The target is the BRCT domain of Xenopus laevis DNA topoisomerase 2-binding protein 1-A.

Target sequence: SKEETLKERRFQLSSLDPQERIDYSQLIEELGGVVIEKQCFDPSCTHIVVGHPLRNEKYLASMAAGKWVLHRSYLEACRAAKRFIQEEDYEW

Starting nanobody, numbered sequentially along the chain: QVQLQESGGGLVQPGGSLRLSCAASGTVFRLYFMGWYRQAPGKERELVASIAKRDSTVYAESVEGRFTISRDNVKNTLYLQMNSLKPEDTAMYYCRDFFTDSWGQGTQVTVSS

Modelled complex:
């Protein structure tokens, strides 16, 4: 979505090392997003960022319809830009 | 696995230009998300430019307008064109493939009068 930042960005993080989860959670909060710590899928999320390929990609896609399912490079790019960037080209 | 080899670094005067290359070999069919990082002495490694699907690009604020990332999918090579170089651009530059989390060995860029 290219809609202005009128809506809260709510992130869930998947398939990341513990230190990566801490680092990316801090980054997301610094940029003004919200991190959902719940381990299972939360339908209130807007973004799911995945660190490594999932064995259950089909299951995730079916649950996450209407959500951005992004590669972790999205967050690395956001770090460099110091803002949340457009999501489209970082989708799986 | 993917193997990455950087080249093109060197010594250049302020205001000069360099083009870095990163040749990829091995399992290269998923090189959608790549980037250039740099690390200056005493500083943390930072992403300066990234390229994603459909060649979408993002740049660090400090290099925007001066550096251009691009790639050649036939040669499996990532490029960084660096123009208007400044002494603060002096660093070891690394190529990264985000999908496999692979890094090159680095190439040194030194900007000094």
């Amino acid at each position: 979505s290219k809609e202005e930042t009128l809506k809260e960005r709510r992130f869930q993080l998947s398939s990341l090392d513990p230190q990566e989860r801490i680092d990316y959670s801090q980054l997301i909060e610094e940029l003004g997003g919200v991190v959902i710590e719940k381990q299972c899928f939360d339908p209130s999320c807007t973004h799911i960022v995945v660190g490594h390929p999932l064995r259950n990609e089909k299951y995730l896609a079916s649950m996450a319809a209407g959500k951005w399912v992004l590669h972790r490079s999205y967050l690395e790019a956001c770090r460099a830009a110091k803002r949340f960037i457009q999501e489209e080209d970082y989708e799986w | 696995q993917v193997q990455l080899q950087e080249s093109g670094g060197g010594l250049v005067q302020p205001g000069g230009s360099l083009r870095l290359s990163c040749a990829a070999s091995g399992t290269v069919f998923r090189l959608y998300f790549m980037g250039w990082y740099r690390q200056a002495p005493g500083k943390e490694r930072e992403l300066v430019a990234s390229i994603a699907k459909r060649d979408s690009t993002v740049y660090a604020e400090s290099v925007e307008g001066r550096f251009t990332i691009s790639r050649d999918n036939v040669k499996n090579t990532l490029y960084l064109q660096m123009n208007s170089l400044k002494p603060e651009d002096t660093a070891m530059y690394y190529c990264r493939d985000f999908f496999t989390d692979s890094w090159g060995q680095g190439t040194q860029v030194t900007v000094s009068s």

All structures and outcomes here were computed, and none was checked by experiment.

## Design 1: K53R/R96W

In the nanobody's CDR2, K53 paired backbone to backbone with target D89 and hydrogen-bonded to the backbone of target E91. In CDR3, R96 sat near the like-charged target R72. The design scored far below the start. It had no reliable docked model, so neither swap could be singled out.

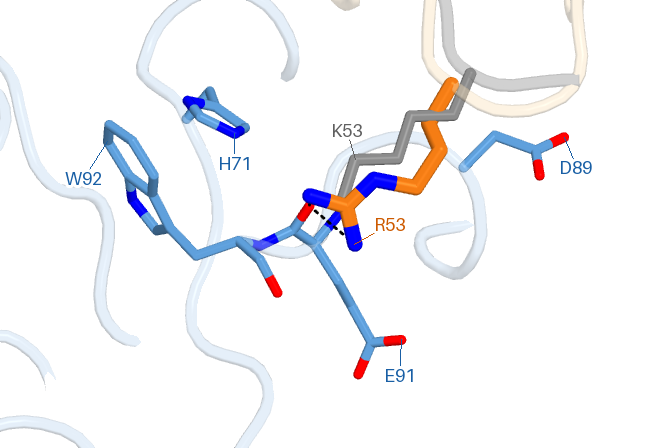
K53R near target H71, D89, E91 and W92, with the old side chain gray, the new one orange and target residues blue. These views use one predicted model apiece and draw its polar contacts as dashes; the discussion ignores those that don't recur across predictions.

## Design 2: F33K/F99H

F33 in CDR1 lay against target H71, S73 and Y90, while F99 in CDR3 rested on target P53. Replacing both was predicted to impair binding severely. The nanobody's placement became uncertain, leaving no contacts to explain the drop.

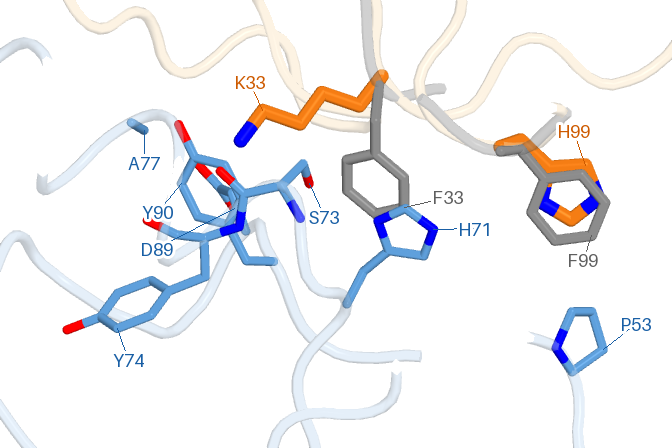
F33K/F99H overlaid on the earlier pose, with target P53, H71, S73 and Y90.

## Design 3: F33Q/A52Y/R54Y

Along with F33, this changed CDR2 residues A52, which touched target D89 and Y90, and R54, which formed salt bridges with target E88 and D89. The result badly underperformed in silico. No dependable pose emerged, though crowding at 52 and the lost charge at 54 are plausible causes.

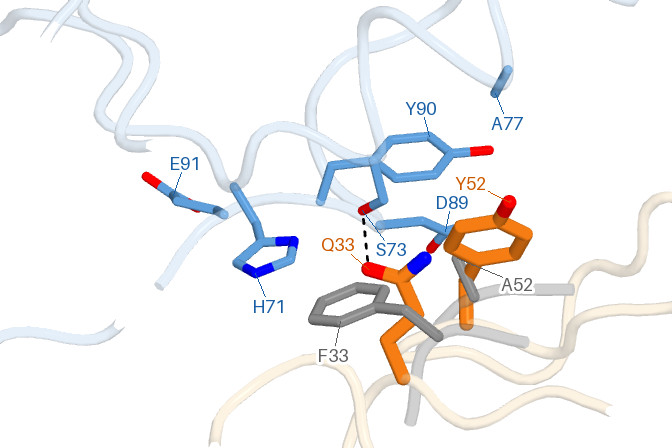
F33Q/A52Y beside target H71, S73, D89 and Y90.

## Design 4: S50P/V58T/F98Y

In CDR2, S50 grazed target A77 and Y90, and V58 sat against target A77, A81 and I85. F98 in CDR3 covered target S73 and E76. This design was expected to be a much weaker binder, and its binding mode was unresolved. Proline may have distorted the strand, or threonine may have suited the nonpolar patch poorly.

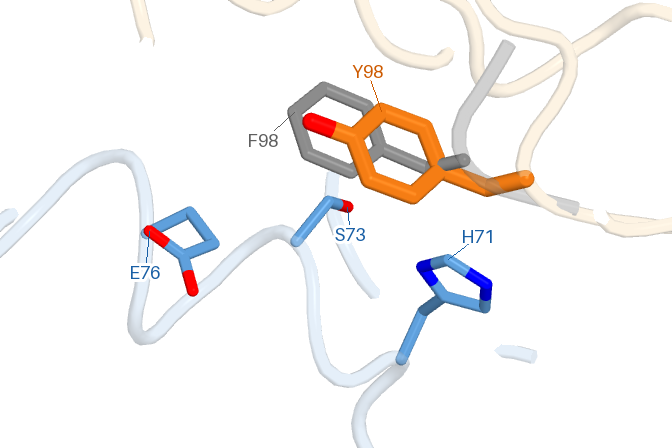
F98Y with target H71, S73 and E76.

## Design 5: Y59H/F99W

Y59 in CDR2 only brushed target A80 and A81, and F99 leaned on target P53. These swaps were predicted to improve binding, and the design became the parent sequence.

H59 stayed peripheral, while W99 lay against target W92. Framework Y37 lost its hydrogen bond to target E76. The new aromatic contact may have outweighed that loss, although neither swap was tested alone.

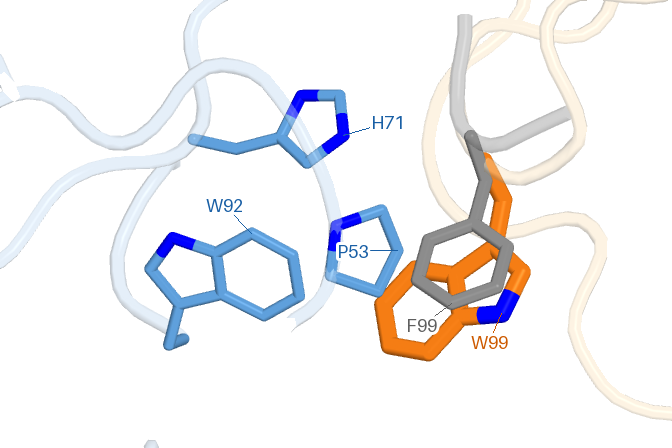
F99W among target P53, H71 and W92.

## Design 6: F33L/A52V

F33 and A52 both bordered target Y90, with A52 also touching target D89. The pair of swaps scored far below the parent sequence and gave no trustworthy complex. A branched side chain may have been too bulky at 52, but the change at 33 could also have mattered.

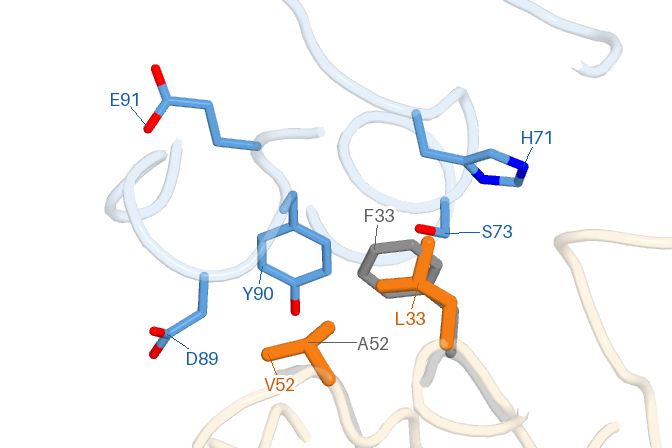
F33L/A52V near target H71, S73, D89 and Y90.

## Design 7: V28I/W99V/D101G

V28 in CDR1 had no lasting target contact, W99 touched target W92, and D101 in CDR3 formed a salt bridge with target R72. Predicted binding was greatly impaired.

I28 likewise found no steady partner, V99 only skimmed target P53 and H71, and G101 hardly reached target R72. Loosening CDR3 at both 99 and 101 probably accounted for the decline.

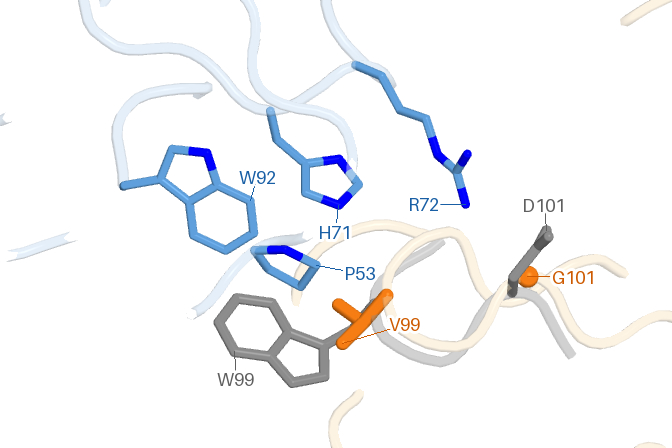
W99V/D101G with target P53, H71, R72 and W92.

## Design 8: F98L/D101N

F98 contacted target H71, S73 and E76, and D101 was paired with target R72. This combination underperformed the parent sequence in silico by a wide margin.

L98 stayed against target S73 and E76 and made backbone hydrogen bonds with target H71 and R72, while Y37 regained its bond to target E76. N101, however, held no stable contact, so the missing salt bridge may have cost more than those bonds returned.

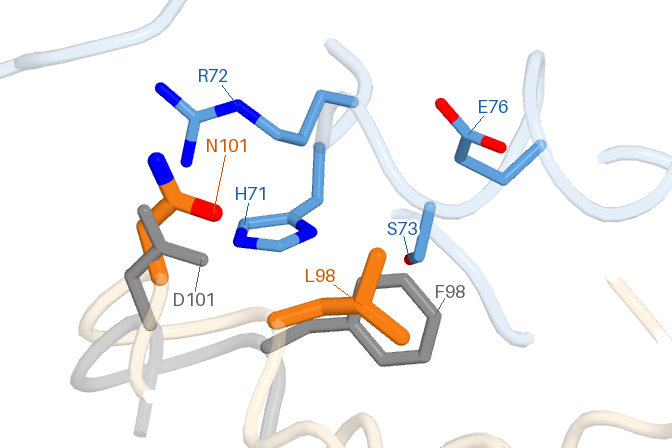
F98L/D101N beside target H71, R72, S73 and E76.

## Design 9: F33D/W99V/D101N

F33 lay on target H71, S73 and Y90, W99 met target W92, and D101 bridged to target R72. The design was expected to be a stronger binder, so all three swaps entered the parent sequence.

D33 hydrogen-bonded to target S73, V99 kept contact with target W92, and N101 settled against target R72. Y37 recovered its bond to target E76, and R96 gained salt bridges with target E20 and E76.

W99V and D101N had each appeared in a much poorer design, which suggests that their effects depended on their neighbors. Perhaps the small, polar D33 let the interface reseat, and removing the charge at 101 freed R96 to pair with the target's acids.

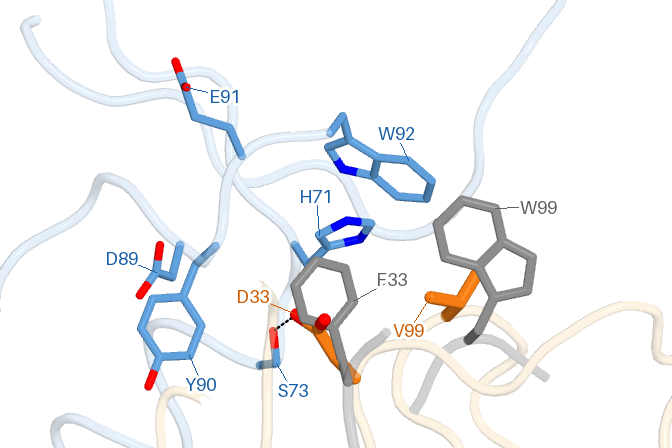
F33D/W99V near target H71, S73, Y90 and W92.

## Design 10: A52L/R96L

A52 was tucked against target D89 and Y90, and R96 now bridged to target E20 and E76. The two leucines were predicted to impair binding sharply. No convincing arrangement was found, but added bulk at 52 and lost salt bridges at 96 are both reasonable suspects.

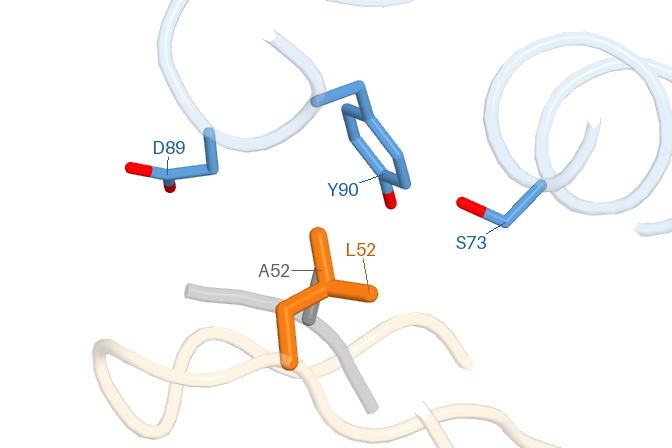
A52L with target S73, D89 and Y90.

## Design 11: S56T/F98L

S56 in CDR2 hydrogen-bonded to target D89. F98 touched target R72, S73 and E76, with a backbone hydrogen bond to that arginine. The design outperformed the parent sequence in silico, and both swaps were kept.

T56 and L98 preserved those hydrogen bonds. Next door, V99 gained contact with target H71 and a backbone hydrogen bond to target R72. The smaller leucine may have let CDR3 sit closer, although F98L had not rescued design 8 and T56 may have contributed.

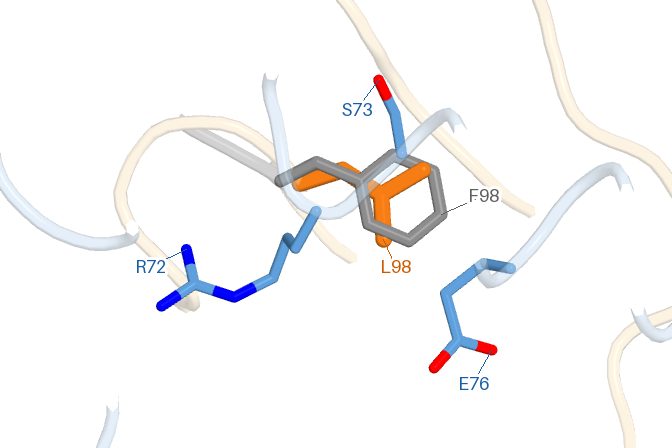
F98L against target R72, S73 and E76.

## Design 12: T56L/R96Q/N101E

T56 bonded to target D89, R96 paired with target E76, and N101 rested on target R72. Changing all three gave what was expected to be a far weaker binder. The pose was too uncertain to read, but losing the hydroxyl at 56 and the positive charge at 96 could have weakened the grip on acidic partners.

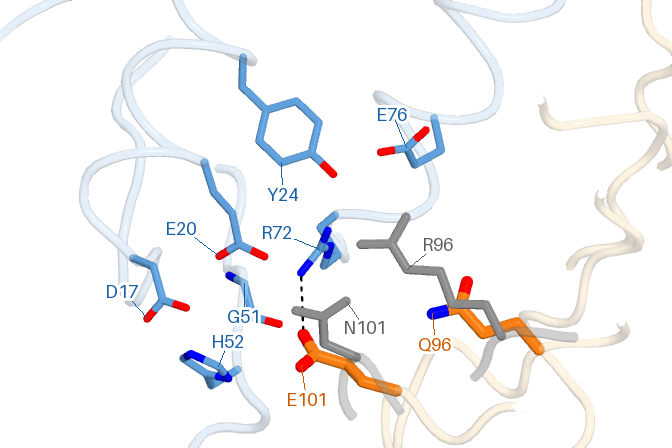
R96Q/N101E near target E20, R72 and E76.

## Design 13: V99F/N101D

V99 touched target H71 and W92, and both it and N101 engaged target R72. Restoring the starting residues here scored far below the parent sequence.

F99 lay on target P53 and H71 instead of reaching target W92. D101 recovered the salt bridge with target R72 but sat close to the negative target E20, and K53 lost its backbone pairing with target D89. Charge repulsion and the disturbed CDR2 probably outweighed the salt bridge.

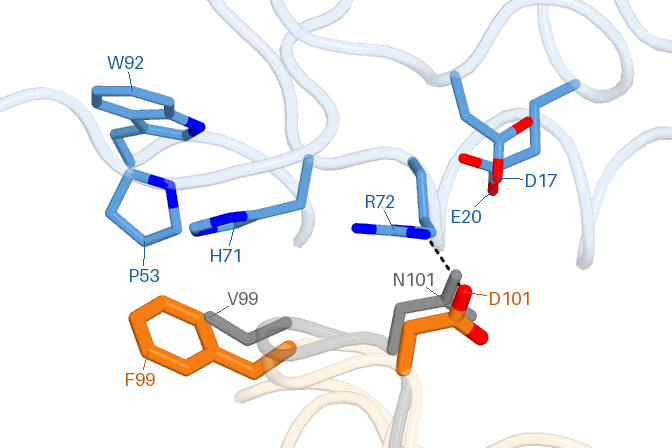
V99F/N101D among target E20, P53, H71, R72 and W92.

## Design 14: A52T/L98F

A52 contacted target Y90, while L98 lay across target S73 and E76. In silico, this design underperformed heavily.

T52 added contact with target D89, and F98 with target R72. However, K53 lost its backbone bond and packing with target D89, and V99 came off target H71. The larger side chains seem to have displaced their neighbors.

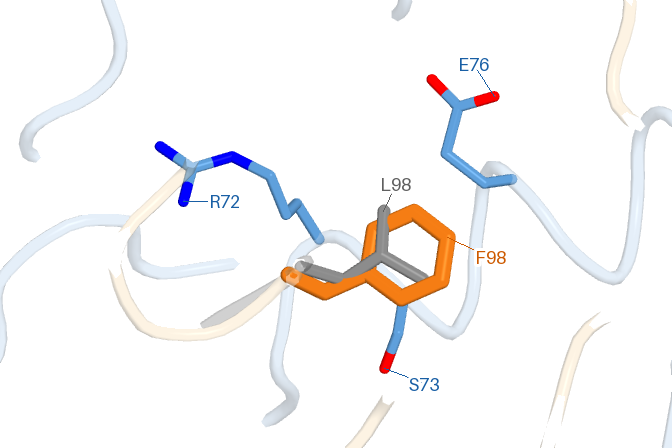
L98F beside target R72, S73 and E76.

## Design 15: D33F/S50N/L98I

D33 hydrogen-bonded to target S73, S50 lightly met target A77, and L98 covered target S73 and E76. Together, the swaps were predicted to impair binding greatly.

F33 returned to target H71, S73 and Y90, and N50 bonded to the backbone of target S73. I98 no longer reached target E76, while V99 lost its backbone bond to target R72 and N101 its packing there. A less well seated CDR3 is a likely explanation, though no single swap can be blamed.

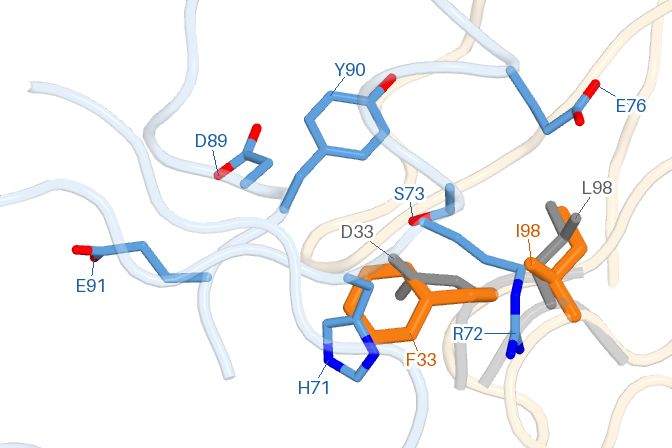
D33F/L98I with target H71, R72, S73, E76 and Y90.

## Design 16: R96Y/N101Y

R96 formed a salt bridge with target E76 despite lying near target R72, which N101 touched. The double tyrosine design scored below the parent sequence, though less drastically than the other rejected designs.

Both rings lay against target R72 and hydrogen-bonded to it, and Y101 also reached target E20, G51 and H52. These gains apparently did not repay the lost salt bridge and V99's lost contacts with target R72 and W92.

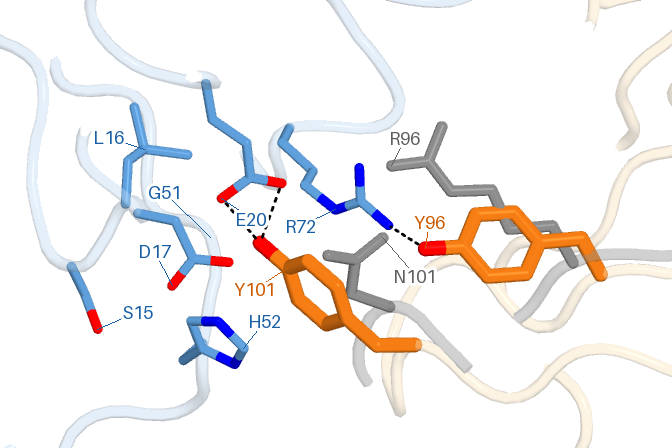
R96Y/N101Y near target E20, G51, H52 and R72.

## What the predictions favor

Design 11 was the best overall and scored far above the start, carrying F33D/S56T/Y59H/F98L/F99V/D101N.

Final sequence: QVQLQESGGGLVQPGGSLRLSCAASGTVFRLYDMGWYRQAPGKERELVASIAKRDTTVHAESVEGRFTISRDNVKNTLYLQMNSLKPEDTAMYYCRDLVTNSWGQGTQVTVSS

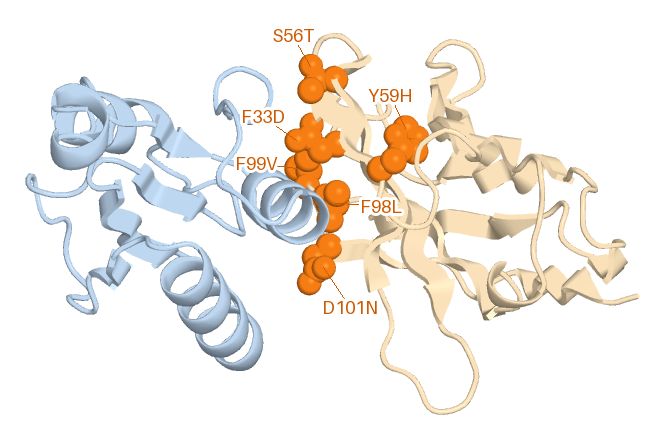
The final complex, with the target pale blue, the nanobody pale orange and side chains changed from the start as orange spheres.

Along target H71 to E76, the predictions favor compact side chains in combination. Nanobody D33 offers a hydrogen bond to target S73, aliphatic L98 and V99 pack while making backbone bonds to target R72, and neutral N101 rests on that same arginine. V99 also reaches target W92, while Y37 and a positive R96 engage target E76.

Around target D89 and Y90, they favor a small A52, the backbone pairing of K53, a positive R54 and a hydroxyl at 56. At the edge, nonpolar V58 covers target A77 and A80, and framework E61 pairs with target K82.

The predictions argue against enlarging position 52, replacing R96, or restoring phenylalanines at 33, 98 or 99 in this background. Since every design combined swaps, these preferences apply as a set, and new contacts were generally disfavored when they came at the cost of backbone hydrogen bonds.